Target, an N-acetyltransferase from Saprospirales bacterium (possibly a single domain of it): MKIQIREIKEYKLDPEMAAKIAYLLQGSFSGYPRGKHFLHQLPSFRLLAESKDTLEGHVAIHHRIISCGEMIYNIFGISDLCVTEKSRKTGIATDLMTKLEQMAVEAQIDFLVLVTNVHEFYAKNGFERAENVCRWVMVQNNKSLGLVRRRVEDGLMYKKLSDLDWPNGELDLMGHIF

Starting antibody Fv (H: and L: mark its heavy and light chains, each numbered sequentially; unprefixed residues are the target's): VH: EVQLVESGGGLVKPGGSLKLSCTASGFTFSSYHMSWVRQTPEKRLEWVAFINPKSEYIYYPDTVKGRFTISRDNAENTLYLQMSSLKSEDTAIYYCARKLHKILDYWGLGTTLTVSS VL: DIQMTQSPSSLSASLGGRVTITCKASQDIREALAWYQHKPGKGPRLLIHYAKILAPGIPSRFSGSGSGRDYSFSISNLEPEDVATYYCLQYRNGLSFGAGTKLELK

Structure prediction before any mutation:
């Protein structure tokens, strides 16, 4: 099976591909809203793993600034990494992450950042758990519910891309959690 | 400047044990994933062990699993490789290497293990 | 296991010249490839990662290219300090090194 990985900026996403993404997400994540290709907010761009006319894998990237004290960090926030069941164990998820990492290094991004309860997969890919208290905008049912300030219990994880160390203080995610 | 210095190599008989050390300086050791890599007499390079910053995730290839144990002491900036049940094919130069994302970006000078009767 | 076939095993070139070393992978490695320089009595030095990205502090006379299974590494304007053995490393699945290329000056 030949898999091609391509970037697509969110504002260029056509309805047909959005529908394919929504279908993959619903099959991959319990309780993901039917017909939606995003949960809280649209990402900046996506990486798509495709085999001819079939979408086999997906990851969404939120390019933003976060802060700790007076320091600002340029990050790629990662969400909705998934692969079709028939393509599991073929290395597609790892290939998507490797491509994203290459892009991030070239763009001098400070960290890859995500929230997950599947820690072992990401640890094998060089991610570390973080224990920071975070601030973010809670979004539920397409409404902003206010600011939340707490530790992300299920697992905030990051991957260092340079000699810059991950901060130990309170993080402002400067937007929704991804 | 990043420095990694291995020590503890030597001559050991088959079935024996040896513990290697690697002292790190010039970077925040506790923030980095670390690996051991060996170079065989045939000049082949082989990955041997991996450990994350908090020692929560540790991996070995099948060739050494059960015989080798990687560990670290972040307060002493030191990486270890405990080797037991040594075989002649374990003869190699052993390098300590720092891992950044997926890349081994800095390596030590190496320490030589010889397993021979 | 992904096997790396590196060639040539040795080569000789003149100061100021250009050399090219190749690595072929047994399967597509998606540009997950690094190039190292290794001198006696020292540890390997990272030159290039992701097939084409120079490591920090590495001069631009070193370069890499390739995709899929086929990768090339070049040194232009050769200097005496470039005498070394060069290795490729794939890191798509496990770690596999090429057999090395010994570079000497004429």
């Amino acid at each position: 099976m030949k898999i091609q990985i391509r970037e697509i900026k969110e504002y260029k996403l056509d309805p047909e591909m959005a529908a394919k993404i929504a279908y993959l997400l619903q099959g991959s994540f319990s309780g993901y809203p039917r017909g939606k290709h995003f949960l809280h907010q649209l990402p900046s761009f996506r990486l798509l793993a495709e085999s001819k006319d079939t979408l086999e894998g997906h990851v969404a990237i939120h390019h933003r600034i976060i802060s700790c004290g007076e320091m600002i960090y340029n990050i790629f926030g990662i969400s909705d990494l998934c692969v079709t069941e028939k393509s599991r164990k073929t290395g597609i998820a790892t290939d998507l992450m490797t491509k994203l990492e290459q892009m991030a290094v070239e763009a001098q991004i400070d960290f890859l950042v995500l929230v997950t309860n599947v820690h072992e997969f990401y640890a094998k890919n060089g991610f570390e758990r973080a224990e920071n208290v975070c601030r973010w905008v809670m979004v539920q049912n397409n409404k902003s519910l206010g600011l939340v300030r707490r530790r992300v219990e299920d697992g905030l994880m990051y991957k260092k891309l340079s000699d810059l160390d991950w901060p130990n203080g309170e993080l402002d995610l400067m937007g929704h959690i991804f | 400047e990043v420095q990694l210095v291995e020590s503890g190599g030597g001559l050991v008989k088959p079935g024996g044990s040896l513990k290697l050390s690697c002292t790190a300086s010039g970077f925040t050791f506790s923030s980095y994933h670390m690996s051991w890599v060996r170079q065989t007499p045939e000049k082949r390079l082989e990955w041997v062990a991996f450990i994350n910053p908090k020692s929560e995730y540790i991996y070995y290839p099948d060739t050494v699993k059960g015989r080798f144990t990687i560990s670290r002491d972040n307060a002493e900036n030191t990486l270890y490789l405990q080797m037991s049940s040594l075989k002649s094919e374990d003869t190699a130069i052993y390098y300590c290497a720092r891992k950044l994302h997926k890349i081994l970006d800095y390596w030590g000078l190496g320490t030589t293990l010889t397993v021979s009767s | 296991d992904i096997q790396m076939t590196q060639s040539p095993s040795s080569l000789s070139a003149s100061l100021g010249g250009r050399v090219t070393i190749t690595c072929k992978a047994s399967q597509d490695i998606r540009e997950a490839l690094a190039w190292y320089q290794h001198k006696p009595g020292k540890g390997p030095r990272l030159l290039i990662h992701y097939a084409k990205i120079l490591a920090p502090g590495i001069p631009s006379r070193f370069s890499g290219s390739g995709s899929g299974r086929d990768y090339s590494f070049s040194i232009s304007n050769l200097e005496p300090e470039d005498v070394a053995t060069y290795y490729c490393l794939q890191y798509r699945n496990g770690l596999s090194f090429g057999a090395g290329t010994k570079l000497e000056l004429k």

All structures and outcomes below are computed predictions, and none has been checked by experiment.

## Variant 1

Changing H:Asn52 to His in CDR-H2 and L:Ile53 to Leu in CDR-L2 greatly reduces predicted binding. In the starting design, H:Asn52 hydrogen-bonds to Glu128 in a target loop, and L:Ile53 rests against the helical Glu106. The variant cannot be placed reliably on the target, so its contacts are unknown and neither change can be singled out. The starting sequence remains the working design.

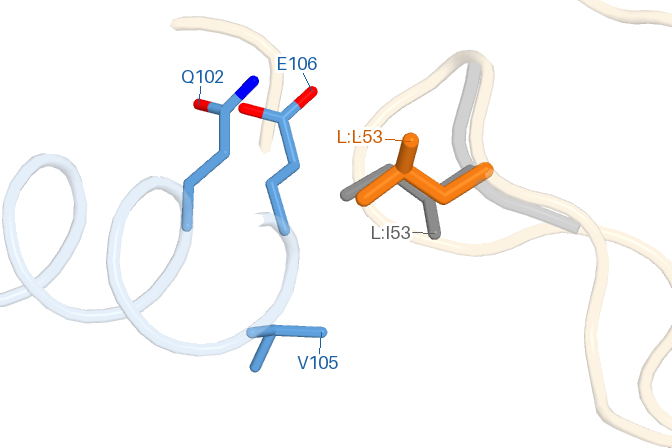
L:Ile53 to Leu near Gln102, Val105 and Glu106, with the variant laid onto the earlier pose; the old side chain is gray, the new one orange and the target's residues blue. In every panel, a dashed line is a polar contact in that particular model; a bond that most other predictions lack is treated as absent in the text.

## Variant 2

With L:Glu31 to Gln in CDR-L1, predicted binding is essentially unchanged. Both side chains hydrogen-bond to Gln102, which suggests that this contact needs a polar group but not a negative charge. The working design keeps the glutamate.

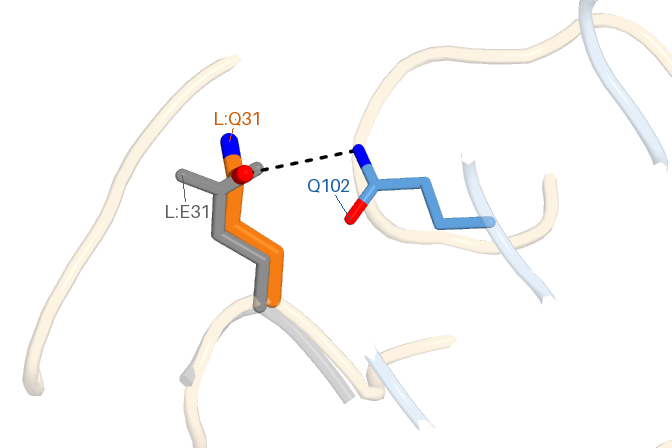
L:Glu31 to Gln beside Gln102.

## Variant 3

H:Leu100 to Phe, in CDR-H3, sharply reduces predicted binding. The ring lies against Lys160, Leu161 and Ser162, as the leucine does. H:Thr28 gains contact with Asp165 and H:His101 bonds to the Leu161 backbone, but the salt bridge from H:Arg98 to Asp163 is lost. The bulkier side chain may fit only by disturbing its neighbours, and it is not kept.

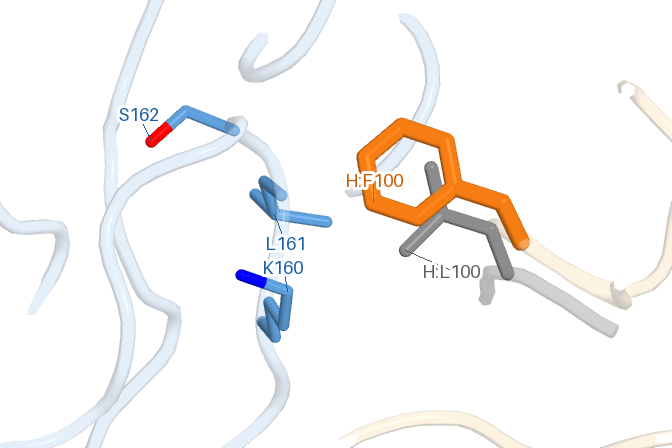
H:Leu100 to Phe with Lys160, Leu161 and Ser162.

## Variant 4

When H:Leu100 to Val is combined with H:His101 to Gln, predicted binding is greatly reduced. The original CDR-H3 pair covers the target's Lys159 to Ser162 stretch, and the histidine also reaches Val105. No dependable pose emerges for the variant. A shorter side chain and a missing ring could both weaken packing, but their effects cannot be separated, and both changes are dropped.

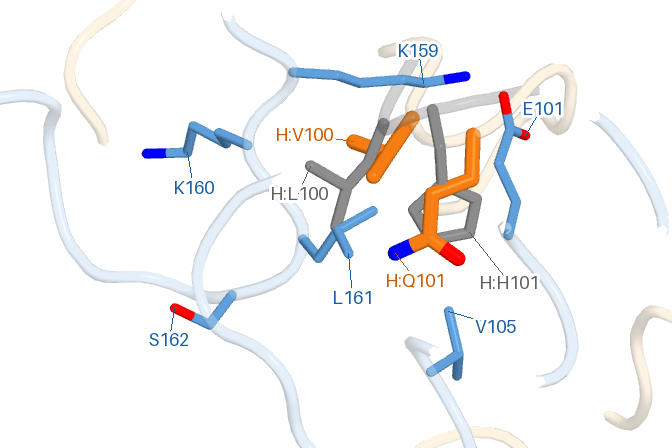
H:Leu100 to Val and H:His101 to Gln near Glu101, Val105 and Lys159 to Ser162.

## Variant 5

H:His101 to Arg, made alone, brings a large reduction in predicted binding. Arginine keeps the histidine's contacts with Val105, Lys159 and Leu161, and adds contact with Glu101 and a hydrogen bond to the Leu161 backbone. These contacts do not explain the loss. Possibly the compact ring suits this partly hydrophobic site better than a flexible polar chain does. Histidine stays.

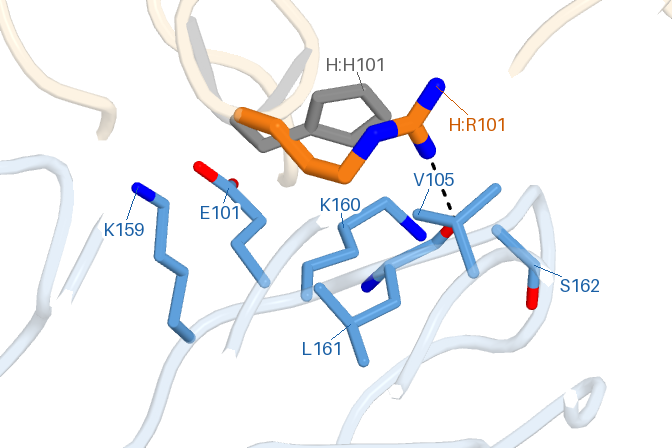
H:His101 to Arg among Glu101, Val105, Lys159 and Leu161.

## Variant 6

Changing L:Ala32 to Tyr in CDR-L1 reduces predicted binding. Alanine only grazes Thr98, whereas tyrosine presses against it and hydrogen-bonds to the Asp95 backbone. However, L:Glu31 loses its bond to Gln102, and H:Lys102 trades its hydrogen bond to Thr98 for packing there and a backbone bond with Glu101. The larger residue seems to rearrange existing contacts at a net cost, so alanine is retained.

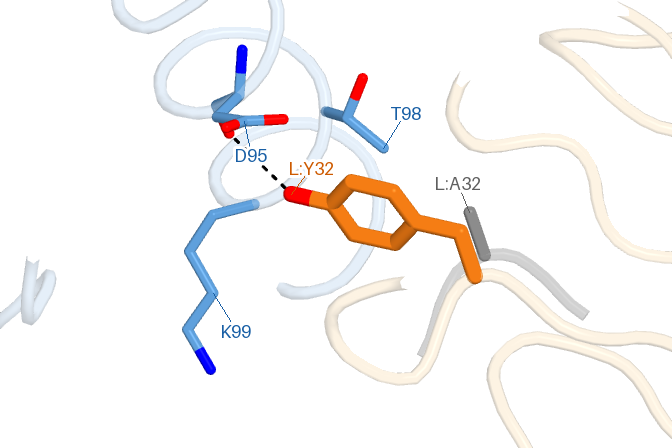
L:Ala32 to Tyr with Asp95, Thr98 and Lys99.

## Variant 7

H:Tyr59 to Trp in CDR-H2, together with L:Tyr50 to Lys in CDR-L2, reduces predicted binding severely. H:Tyr59 only brushes Lys124, but L:Tyr50 hydrogen-bonds to Glu101 and lies across Glu101, Gln102 and Val105 on a target helix. The variant has no trustworthy pose. Losing that aromatic surface is a plausible cause, although the tryptophan may also contribute. Neither change is adopted.

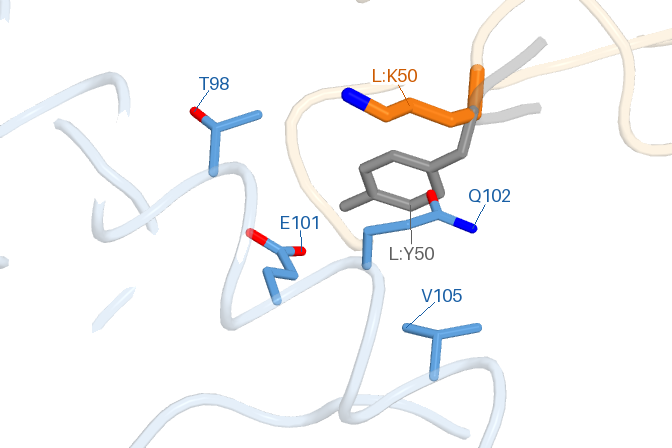
L:Tyr50 to Lys facing Thr98, Glu101, Gln102 and Val105.

## Variant 8

The CDR-L1 pair L:Arg30 to Trp and L:Ala32 to Thr leaves predicted binding reduced. Arginine forms a salt bridge with Asp95 and a hydrogen bond to the Ile3 backbone. Tryptophan keeps neither, packing instead against Ile3, Ile5 and Asp95, while threonine, like alanine, scarcely reaches Thr98. H:His101 and the H:Lys102 backbone gain bonds to Glu101, apparently without compensating. The lost charge pair may matter most, but it is not tested alone, and both changes are discarded.

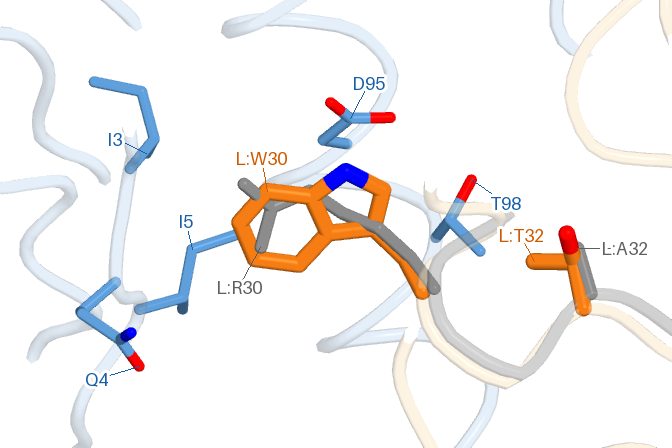
L:Arg30 to Trp and L:Ala32 to Thr with Ile3, Ile5, Asp95 and Thr98.

## Variant 9

H:Leu100 to Gln reduces predicted binding. Leucine sits firmly against Lys160, Leu161 and Ser162, whereas glutamine only skims these residues and Asp163. H:Thr28 gains contact with Asp165, but this does not offset the loss. The site appears to favor a hydrophobic side chain of leucine's size and shape, and leucine stays.

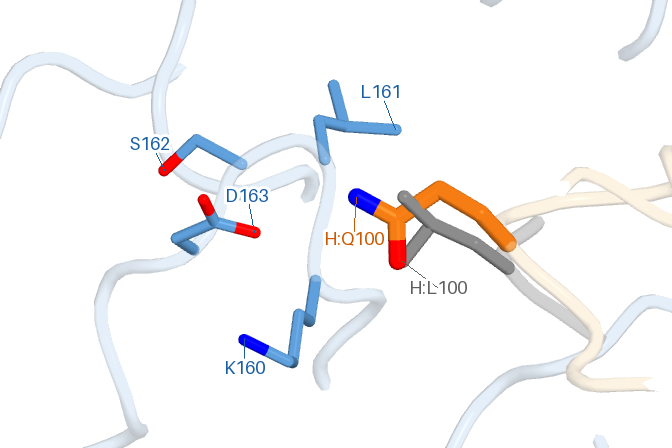
H:Leu100 to Gln alongside Lys160, Leu161, Ser162 and Asp163.

## Variant 10

With L:Arg92 to Tyr and L:Asn93 to Asp in CDR-L3, predicted binding is improved. The arginine's salt bridge to Asp95 gives way to a tyrosine that hydrogen-bonds to Asp95 and lies against both it and Thr94. Since L:Arg30 already pairs with Asp95, a ring covering the helix may be worth more than another positive charge. Neither residue at L:93 contacts the target consistently, though an indirect effect cannot be excluded. Both changes enter the working design.

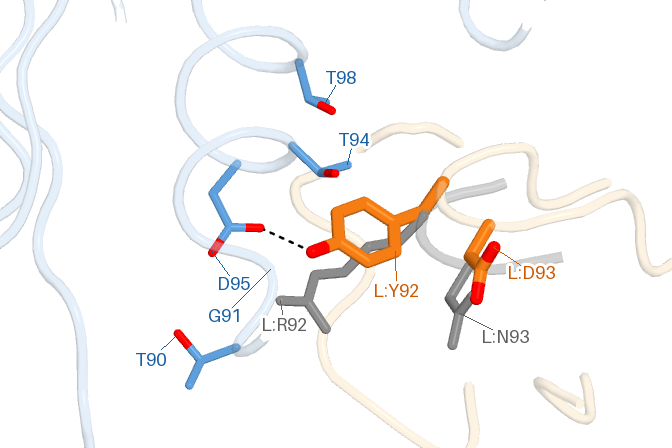
L:Arg92 to Tyr and L:Asn93 to Asp near Gly91, Thr94, Asp95 and Thr98.

## Variant 11

H:Leu100 to Phe, now made in the updated working design, reduces predicted binding. The ring again covers Lys160, Leu161 and Ser162, and H:Arg98 again loses its salt bridge to Asp163. This time the hydrogen bond from H:Tyr32 to Asp163 also disappears. The recurrence supports the idea that extra bulk here disrupts the neighbouring polar contacts. Leucine is retained.

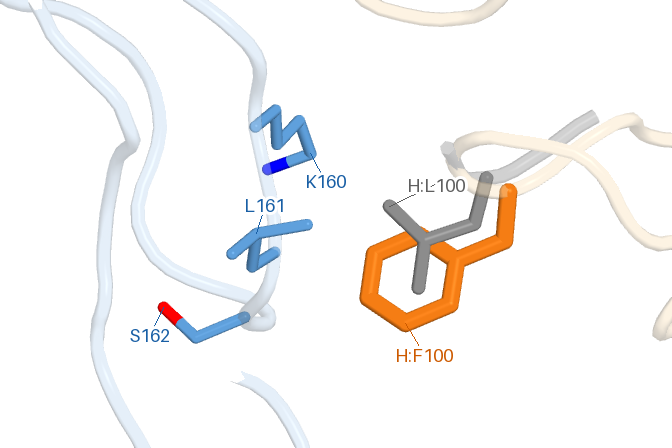
H:Leu100 to Phe against Lys160, Leu161 and Ser162.

## Variant 12

Changing H:Tyr32 to Glu in CDR-H1 results in reduced predicted binding. Tyrosine lies against Lys160 and hydrogen-bonds to it and to Asp163. Glutamate forms a salt bridge with Lys160 but sits close to the like-charged Asp163 and Asp165. Repulsion and lost packing probably outweigh both that bridge and a new bond from L:Tyr92 to the Gly91 backbone. The change is set aside.

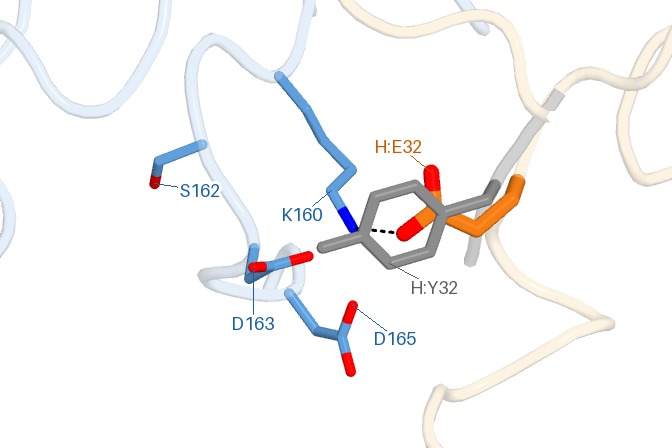
H:Tyr32 to Glu near Lys160, Ser162, Asp163 and Asp165.

## Variant 13

Together, L:Arg30 to Ile and L:Glu31 to His reduce predicted binding. Isoleucine contacts Asp95, Thr98 and Lys99 but gives up the Asp95 salt bridge and the bond to the Ile3 backbone. Histidine preserves the hydrogen bond to Gln102 and adds packing there, and L:Tyr92 gains contact with Thr98. As in variant 8, added packing does not seem to replace the arginine's polar contacts, although the paired change leaves this uncertain. Neither is carried forward.

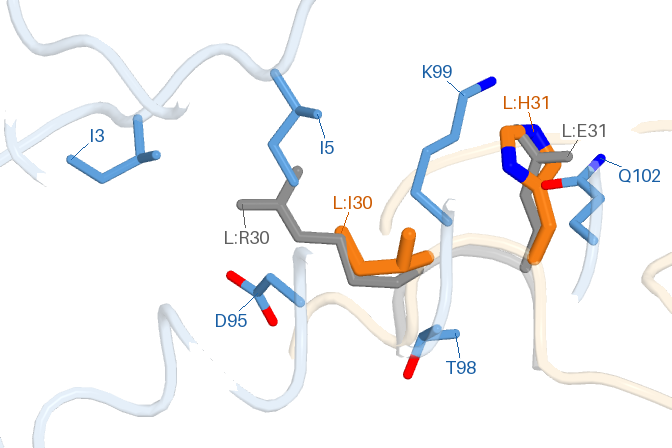
L:Arg30 to Ile and L:Glu31 to His with Ile3, Asp95, Thr98, Lys99 and Gln102.

## Variant 14

H:Lys102 to Ser, in CDR-H3, improves predicted binding. In the working design the lysine hydrogen-bonds to Asn125, rather than to Thr98 as it did at the start. Serine instead bonds to Glu101 on the helix and Lys159 on a strand. Its small hydroxyl group can both donate and accept hydrogen bonds, which probably suits these oppositely charged partners, and it removes a positive charge near Lys159. The change joins the working design.

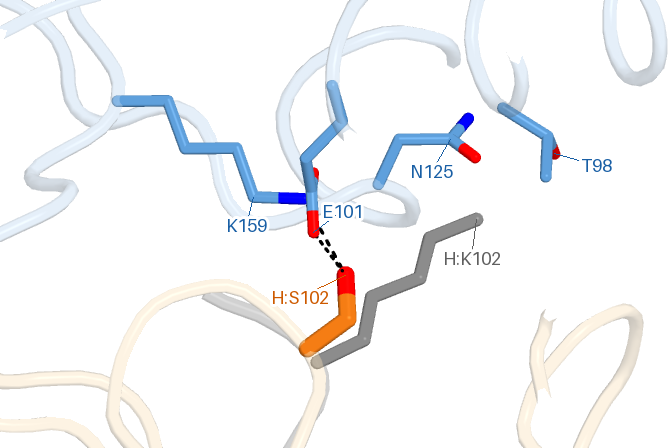
H:Lys102 to Ser among Thr98, Glu101, Asn125 and Lys159.

## Variant 15

With L:Ala32 to Gln, predicted binding is reduced. Glutamine turns alanine's faint contact with Thr98 into close packing and a hydrogen bond, but L:Tyr92 loses contact with Thr94. Taken with the tyrosine and threonine variants, this suggests that enlarging the position brings no net benefit. Alanine stays.

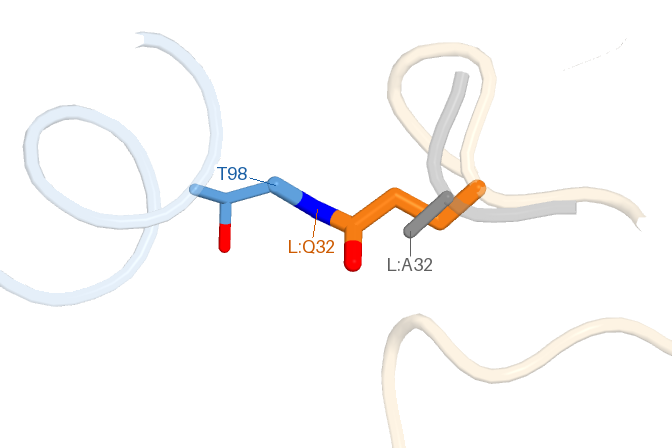
L:Ala32 to Gln beside Thr98.

## Resulting design

The best design is variant 14, which carries L:Arg92 to Tyr, L:Asn93 to Asp and H:Lys102 to Ser. Its interface is modelled with confidence, and its predicted binding is greatly improved over the start.

Final sequence: VH: EVQLVESGGGLVKPGGSLKLSCTASGFTFSSYHMSWVRQTPEKRLEWVAFINPKSEYIYYPDTVKGRFTISRDNAENTLYLQMSSLKSEDTAIYYCARKLHSILDYWGLGTTLTVSS VL: DIQMTQSPSSLSASLGGRVTITCKASQDIREALAWYQHKPGKGPRLLIHYAKILAPGIPSRFSGSGSGRDYSFSISNLEPEDVATYYCLQYYDGLSFGAGTKLELK

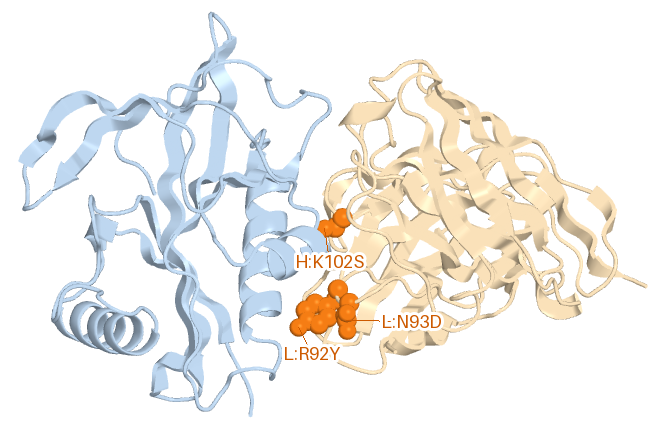
The whole final complex, with the target pale blue, the binder pale orange and the side chains that differ from the start as orange spheres.

## What the predictions favor

Along the helix from Thr94 to Glu106, the predictions favor a positive charge at L:30 for Asp95 and a hydrogen-bonding side chain at L:31 for Gln102. Tyrosines at L:50 and L:92 supply both packing and polar contacts, and a small alanine is preferred at L:32.

At Lys159 to Asp165, they favor leucine at H:100, histidine at H:101 and a small hydroxyl group at H:102 linking Glu101 and Lys159. H:Tyr32 and H:Arg98 hold Asp163, and H:Asn52 bonds to Glu128 further off, although the arginine and asparagine are never varied alone.

The predictions argue against a bulkier or polar residue at H:100, arginine at H:101, enlargement of L:32, a negative charge beside Asp163 and Asp165, and probably a hydrophobic replacement for L:Arg30. New contacts tend not to help when they come at the expense of established ones nearby.